Designing an antibody against archaeal Gar1

How do you grip a surface that is part grease and part charge? At this site, strands and loops put hydrophobic side chains right beside acids and lysines, and a binder has to cover the former while giving the latter something in exchange for water. Our target is Gar1, an H/ACA RNA-protein complex protein from a Candidatus Methanomethylophilaceae archaeon, and our binder is an antibody Fv. Every structure and binding effect here is computed, and none is measured.

Here is the target: MDYLGEVETITHDGKIIVRAVTTPDVNNTVFDSLEHKIGTVKRVFGPVDSPYVTVLPTTKADLNGYLNKKTYFKGENRNGKDKGRRGRN

Here is the starting antibody: VH: EVQLVQSGGGLVKPGGSLRLSCAASGITLSNYAMSWVRQAPGKGLEWVSVIFTTGSTYYADSVKGRFTISRDNSKNTLYLQMNSLRAEDTAVYYCARSSYDPAEPGVMEYWGQGTLVTVSS VL: DIQMTQSPSSLSASVGDRVTITCRASQSIRNFLNWYQQKPGKAPKLLIYAASNLQSGVPSRFSGSGSETEFTLTISSLHPDDFATYYCQQTFRLSSPTFGQGTKVEIK

A model of the two together, with the target as the first chain:
């Protein structure tokens, strides 16, 4: 359970935007601090050292409850890269 | 009022087994991540294991494959099953509750009283 | 895993002294650092969470500072009740929330 970042915004079309400290892989599962699934990474964009991560939520209800929550992911590779990865379509 | 009451410690020979218990009151354990933390005599705190609300478990390398964290929701009790015990496992074992507060995840605010495990011939 | 290194390992101080304890992480942990106090025969007690936030009921002479890799616990004026061992802990990695080795504060 590696720290991903905090939920910054809920988009009008029902996606979660995380302000991240690292770059996850697309399709990584995103968790809360109790390891409950929040959703999956759709794309990564923005600054290399502080990217934004679009998360497709597992539920369509109560998304505003995620605002300011800390999020986590299970990294396969702890290769020590400090810089984020730009999102790709 | 949150209380974590521990039991199940004692003296055991090397290679033996022991199960520690941590009974909770004032909270429902299944709503929280729970950890075991140990302290060898005269030494510092060492994180041992965590169980998340999903049932996922993680272990320190020093105990992986020998120790199993679990819980029984019907008894509101956390367990640590310790197998293949070694002299270096001699310690006071604490159970601790991690906060689920989004601002304070993983903070160990509540601790059990500690249970001594002595592994000696 | 994230290694946490405290310094000093022990120190001697008098009542009224300003005491400073440091904790260094092997990688950036943002502000996900907690401080605990432990007295002999007792469970640890939370003092500081998220690097600088004072836990409810903890005296204001305790303060925390730092971020990323270097963190400090300060006792502005040491009291007799403050002779104890202090531990830092990272909660950046919730699946392996490791502790520092501890700092023992002894009466001089």
């Amino acid at each position: 359970m590696d720290y991903l970042g905090e939920v910054e915004t809920i988009t009008h079309d029902g996606k979660i935007i995380v302000r991240a400290v690292t770059t996850p892989d697309v399709n990584n599962t995103v968790f809360d601090s109790l390891e409950h699934k929040i959703g999956t990474v759709k794309r990564v964009f923005g600054p290399v050292d502080s990217p934004y991560v679009t998360v497709l939520p597992t539920t369509k209800a109560d998304l505003n409850g995620y605002l300011n929550k800390k999020t986590y992911f299970k990294g396969e590779n702890r290769n020590g890269k400090d810089k984020g990865r730009r999102g790709r379509n | 009022e949150v209380q974590l009451v521990q039991s199940g410690g004692g003296l055991v020979k090397p290679g033996g087994s022991l199960r520690l218990s941590c009974a909770a009151s004032g909270i429902t354990l299944s709503n929280y991540a729970m950890s075991w933390v140990r302290q060898a005599p005269g030494k510092g705190l060492e994180w041992v294991s965590v169980i998340f609300t999903t049932g996922s478990t993680y272990y320190a390398d020093s105990v992986k494959g020998r120790f199993t964290i679990s819980r029984d929701n019907s008894k509101n009790t956390l367990y640590l099953q310790m197998n293949s015990l070694r002299a270096e496992d001699t310690a006071v074992y604490y159970c601790a509750r991690s906060s689920y507060d989004p601002a304070e995840p993983g903070v160990m605010e509540y601790w059990g009283q500690g249970t001594l495990v002595t592994v000696s011939s | 895993d994230i290694q946490m290194t405290q310094s000093p390992s022990s120190l001697s101080a008098s009542v009224g002294d300003r005491v400073t304890i440091t904790c260094r992480a092997s990688q950036s942990i943002r502000n996900f650092l907690n401080w605990y106090q432990q007295k002999p025969g007792k469970a640890p007690k939370l003092l500081i969470y998220a690097a600088s936030n004072l836990q409810s009921g903890v005296p204001s002479r305790f303060s925390g500072s730092g971020s990323e890799t270097e963190f400090t616990l300060t006792i502005s004026s040491l009291h007799p009740d403050d002779f104890a061992t202090y531990y830092c802990q990272q909660t950046f990695r919730l699946s392996s929330p490791t502790f520092g080795q501890g700092t023992k504060v002894e009466i001089k």

H: and L: mark the antibody's heavy and light chains, and residues without a prefix belong to Gar1. Numbering is sequential along each chain. We compare each mutant with the current lead, which at first is the starting antibody.

Mutant 1. We begin in CDR-L1 with L:p.Arg30Asp, replacing an arginine that rests against Val21. Following this change, the complex is predicted to be far less stable, and we drop it. No reliable pose emerges. Aspartate is shorter and oppositely charged, so it may both lose Val21 and repel the site's acids.

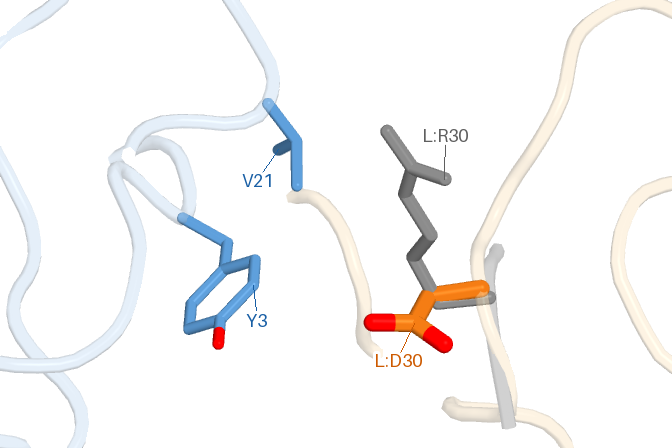
L:p.Arg30Asp near Tyr3 and Val21, with the old side chain gray, the new one orange and target residues blue. Only one of the repeated predictions is pictured each time, with dashes for its possible hydrogen bonds; a bond that most other predictions lack is treated as absent in the text.

Mutant 2. In CDR-L3, L:p.Arg93Tyr replaces an arginine that forms a salt bridge with Asp2. Note that this change greatly weakens predicted affinity, so the arginine stays. The mutant's placement is uncertain, but a neutral ring cannot supply that charge pair, which probably explains the loss.

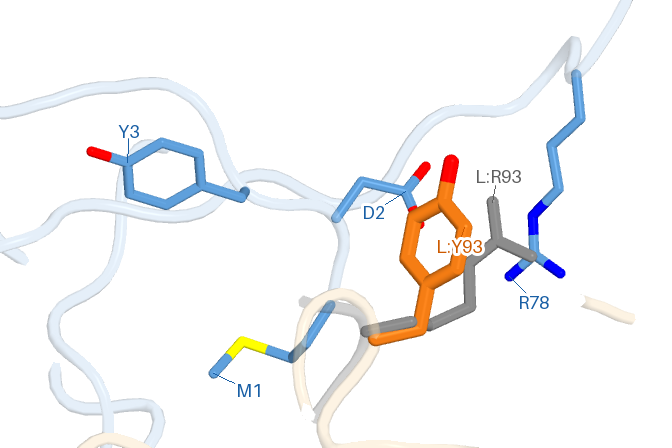
L:p.Arg93Tyr laid onto the earlier design's pose, with Met1, Asp2, Tyr3 and Arg78.

Mutant 3. H:p.Ser56Gly removes a CDR-H2 hydroxyl that hydrogen-bonds to Glu35. The modelled interaction loses strength against the current lead, and we keep serine. There is no dependable pose to inspect. Glycine presumably deprives Glu35 of a donor and may also loosen the loop.

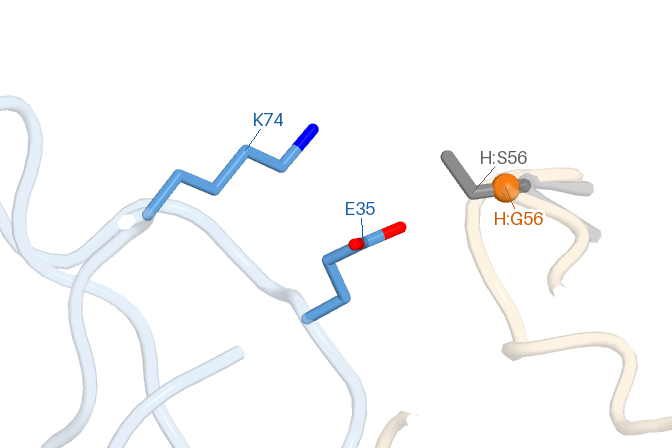
H:p.Ser56Gly with Glu35 and Lys74.

Mutant 4. Now CDR-H3, where H:p.Pro102Leu replaces a proline lying against Lys69. The likely effect is that predicted binding gets neither stronger nor weaker, so the lead stands. Leucine finds no lasting contact, which suggests that the proline's packing contributes little.

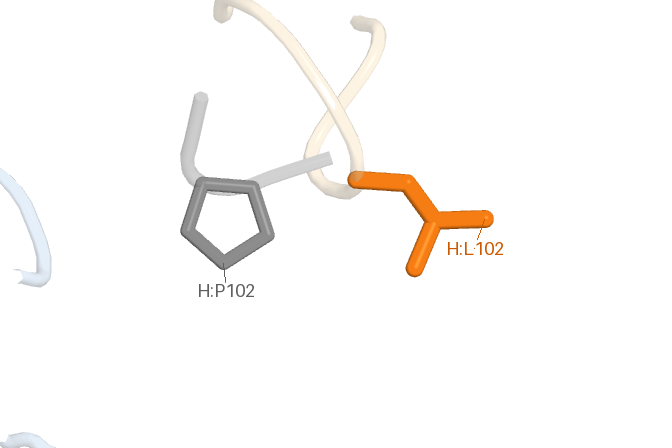
H:p.Pro102Leu, with the old binder laid onto the new pose and no target residue close enough to draw.

Mutant 5. H:p.Thr54Ser trims a CDR-H2 threonine that hydrogen-bonds to Glu35 and packs against Glu35 and His36. Judged against the current lead, this mutant's computed hold is firmer, and it becomes our lead. The serine still lies against Glu35, but its hydrogen bond now runs from backbone to backbone with Leu34. Losing the methyl may let the two main chains meet more comfortably.

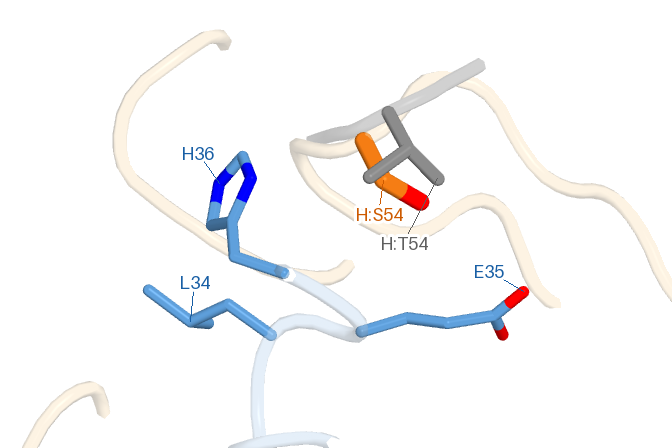
H:p.Thr54Ser with Leu34, Glu35 and His36.

Mutant 6. With L:p.Arg93His we return to the salt-bridge partner of Asp2. In this model, the change appears to leave the antibody much worse at binding, and we discard it. The pose is again unresolved. Histidine is short and mostly neutral, so, like tyrosine, it probably cannot stand in for a long cation.

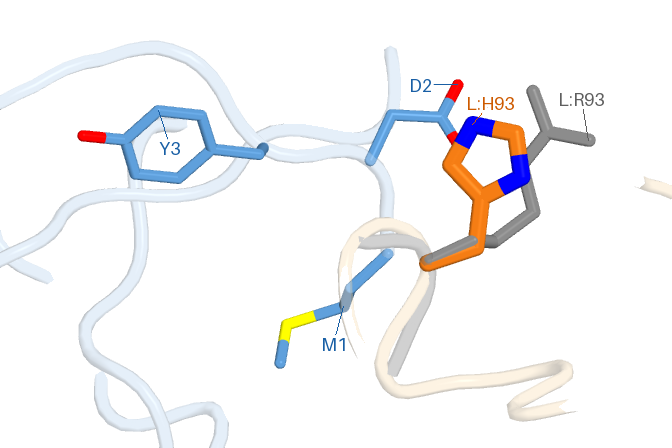
L:p.Arg93His with Met1, Asp2 and Tyr3.

Mutant 7. H:p.Tyr100Phe takes the hydroxyl off a CDR-H3 tyrosine that touches Leu34 in the starting antibody but has no consistent partner in the current lead. The resulting complex is predicted to be about equally stable, and we keep tyrosine. Phenylalanine has no regular partner either, so the hydroxyl seems dispensable.

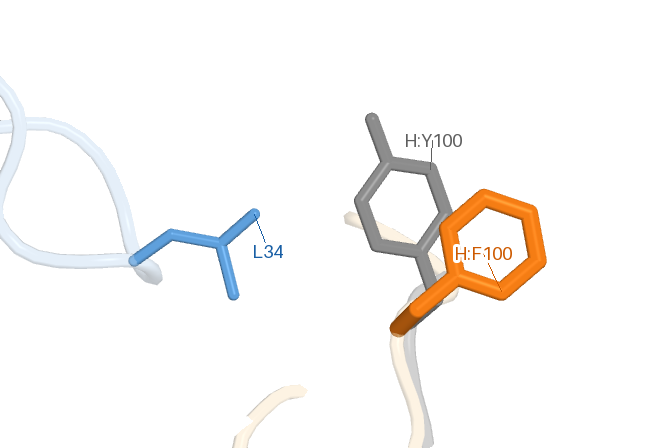
H:p.Tyr100Phe with Leu34.

Mutant 8. H:p.Glu104Arg reverses the charge of a CDR-H3 glutamate that just grazes Lys70. This weakens predicted affinity, so glutamate stays. We get no trustworthy pose, but an arginine near Lys70 would plausibly turn attraction into repulsion. Charges can act without close packing.

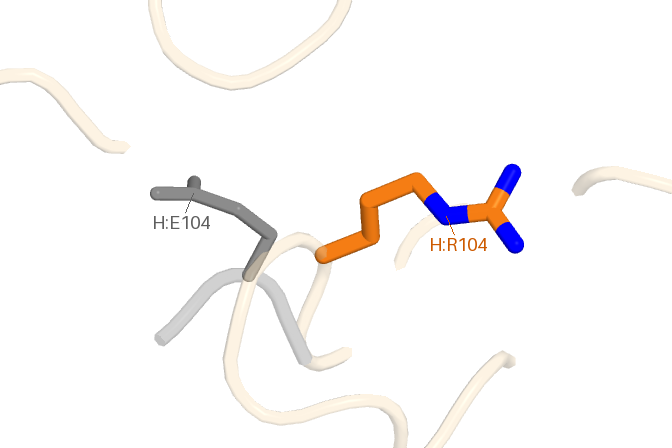
H:p.Glu104Arg, with no target residue close enough to draw.

Mutant 9. L:p.Phe32Tyr adds a hydroxyl to a CDR-L1 ring that sits against Tyr3 and Lys70. The modelled interaction loses a great deal of strength, and the lead is unchanged. The mutant has no well-defined pose. Perhaps the hydroxyl finds no room, or is buried without a partner.

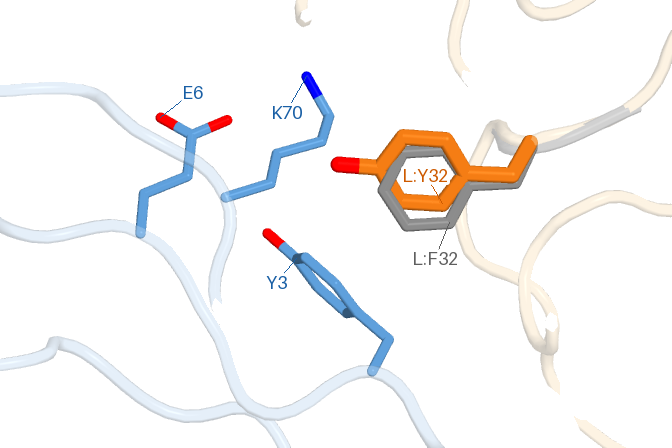
L:p.Phe32Tyr laid onto the earlier design's pose, with Tyr3, Glu6 and Lys70.

Mutant 10. L:p.Phe32Met swaps that same ring, between Tyr3 and Lys70, for a flexible chain. Binding is expected to get neither stronger nor weaker, so we keep the lead. Methionine touches both residues too, suggesting that this spot needs a nonpolar side chain but not necessarily an aromatic one.

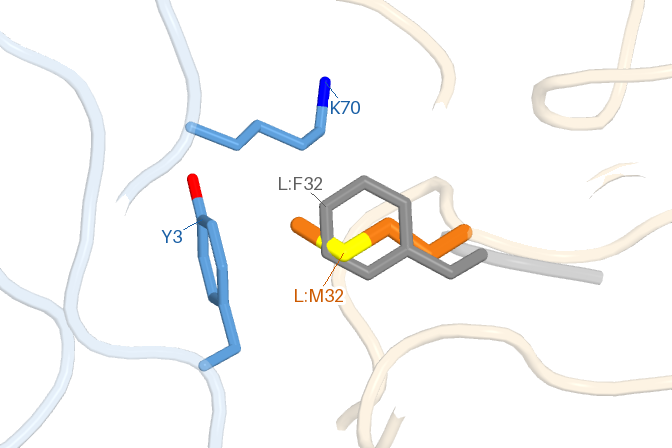
L:p.Phe32Met with Tyr3 and Lys70.

Mutant 11. L:p.Phe32Leu offers Tyr3 and Lys70 a branched aliphatic chain in place of the ring. Against the current lead, its predicted hold is firmer, and we carry it forward. Leucine keeps both contacts, while H:Pro105 gains packing against Tyr72 and L:Arg93 against Asp2. A side chain more compact than phenylalanine and less floppy than methionine may let the neighboring loops settle closer.

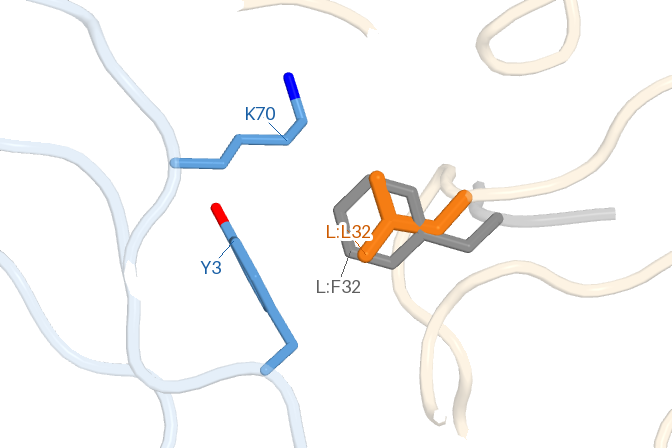
L:p.Phe32Leu with Tyr3 and Lys70.

Mutant 12. H:p.Pro102Asp puts an acid in place of the proline touching Lys69. In the model, this leaves the antibody better at binding, and the mutant takes the lead. Aspartate makes no persistent contact, so contacts do not explain the gain. Since leucine made no difference on an earlier lead, distant attraction to the lysines seems likelier than simply removing proline.

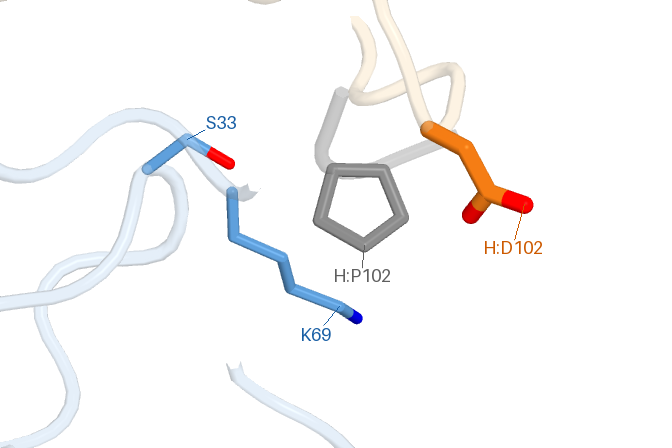
H:p.Pro102Asp with Ser33 and Lys69.

Mutant 13. In CDR-H2, H:p.Tyr58Met replaces a tyrosine that packs against Glu35 and hydrogen-bonds to both Glu35 and Lys74. Following the change, the computed complex is far less stable, and we set it aside. No convincing pose results. A tyrosine hydroxyl can both donate and accept, and methionine presumably cannot link an acid and a lysine that way.

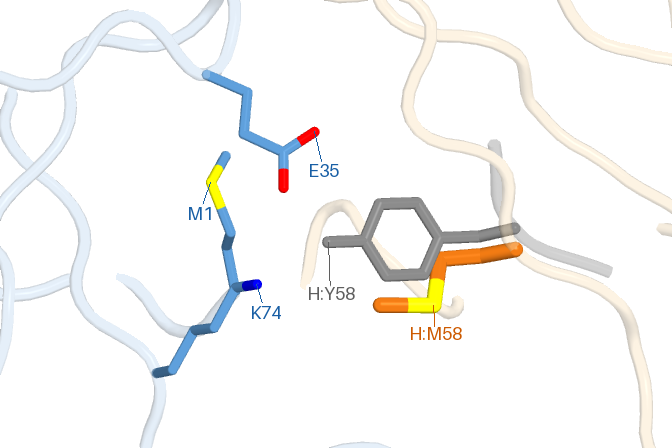
H:p.Tyr58Met with Met1, Glu35 and Lys74.

Mutant 14. L:p.Leu32Tyr replaces the leucine now nestled against Tyr3 and Lys70. Predicted affinity weakens sharply, so leucine stays. Once more the pose is uncertain. Seeing this on different leads supports the inference that tyrosine is too long or too polar here.

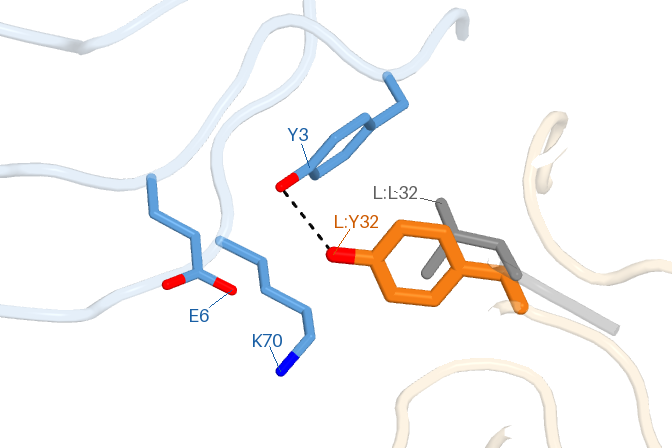
L:p.Leu32Tyr with Tyr3, Glu6 and Lys70.

Mutant 15. L:p.Phe92Val shrinks a CDR-L3 residue that covers Asp2, Tyr3 and Val21 and makes a main-chain hydrogen bond with Tyr3. The modelled interaction is far weaker than the current lead's, and we keep the ring. Valine preserves the hydrogen bond but loses the packing, probably because it is too small to span this patch.

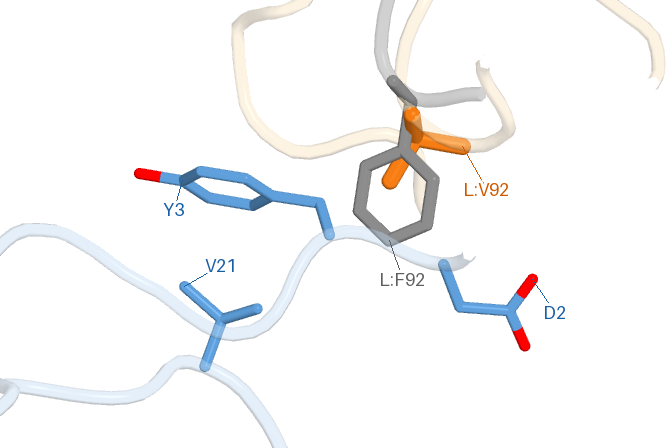
L:p.Phe92Val with Asp2, Tyr3 and Val21.

Mutant 16. L:p.Arg30Met replaces the arginine against Val21 with a long, neutral chain. The predicted effect is much weaker binding, so arginine remains. Yet methionine still touches Val21, and H:Ser54 even gains a hydrogen bond to Glu35, so contacts do not account for the loss. Both aspartate and methionine remove a positive charge, which may matter with Asp49 nearby.

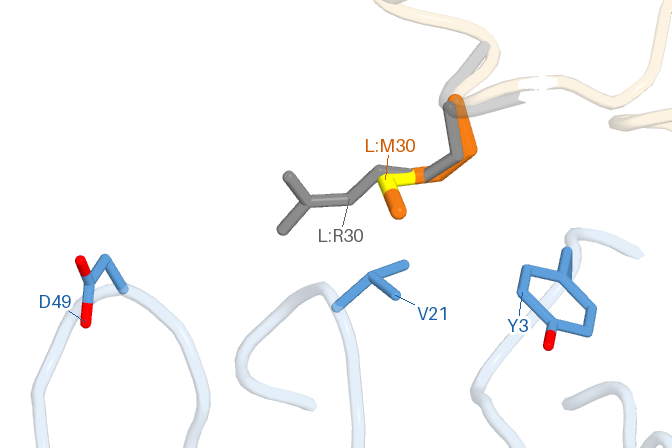
L:p.Arg30Met with Tyr3, Val21 and Asp49.

Mutant 17. H:p.Tyr100Arg replaces a tyrosine that now only brushes Ser33. Judged against the current lead, the computed hold is firmer, and we adopt the change. Arginine has no stable target contact, so the reason is unclear. Where phenylalanine made no difference, a charged chain might help arrange the acidic CDR-H3 loop.

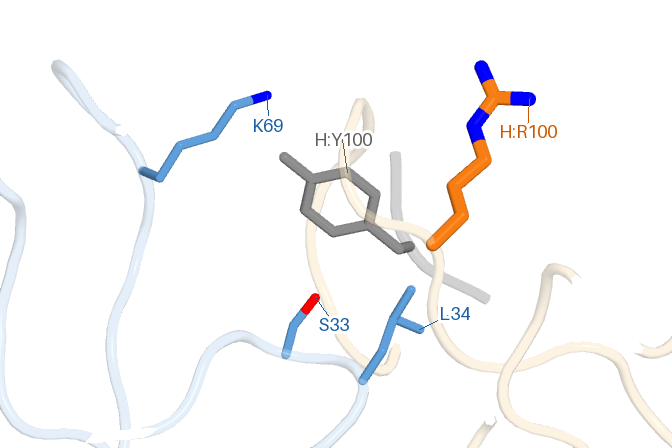
H:p.Tyr100Arg with Ser33, Leu34 and Lys69.

That mutant is our best overall, combining H:p.Thr54Ser, H:p.Tyr100Arg, H:p.Pro102Asp and L:p.Phe32Leu. Its modelled interface is well defined, and it is predicted to bind far better than the starting antibody.

Here is its sequence: VH: EVQLVQSGGGLVKPGGSLRLSCAASGITLSNYAMSWVRQAPGKGLEWVSVIFTSGSTYYADSVKGRFTISRDNSKNTLYLQMNSLRAEDTAVYYCARSSRDDAEPGVMEYWGQGTLVTVSS VL: DIQMTQSPSSLSASVGDRVTITCRASQSIRNLLNWYQQKPGKAPKLLIYAASNLQSGVPSRFSGSGSETEFTLTISSLHPDDFATYYCQQTFRLSSPTFGQGTKVEIK

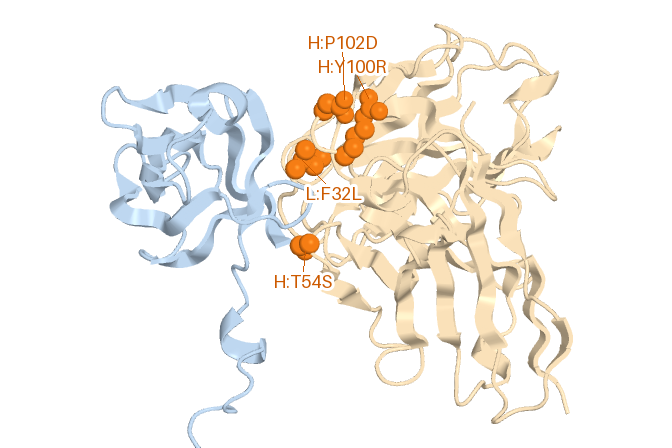
The whole final complex, with Gar1 pale blue, the antibody pale orange and the side chains that differ from the start as orange spheres.

So what does Gar1 want? Along its N-terminal strand, the predictions favor arginine at L:93 for Asp2, a broad ring at L:92 over Tyr3 and Val21, and arginine at L:30. They favor a compact hydrophobe at L:32, with leucine the best of those tried. L:Leu94 and L:Ser95 hold the backbone of Met1, though neither is varied here.

Around Leu34 and Glu35, the predictions favor hydroxyl-bearing residues: serine at H:54 and H:56, and tyrosine at H:58, which also reaches Lys74. The untested H:Phe52 and H:Thr53 add packing, and the threonine hydrogen-bonds to His36.

Facing Lys69 and Lys70, they favor acids at H:102 and H:104. In the final model H:Glu104 forms a salt bridge with Lys70, the backbone of H:Asp101 hydrogen-bonds to Lys69, and H:Pro105 lies against Ser33, Lys70 and Tyr72. Arginine is preferred at H:100, for reasons the contacts leave open.

Finally, the predictions argue against losing either of those light-chain arginines, putting tyrosine at L:32, shrinking L:92, stripping the hydroxyls from H:56 or H:58, or making H:104 positive.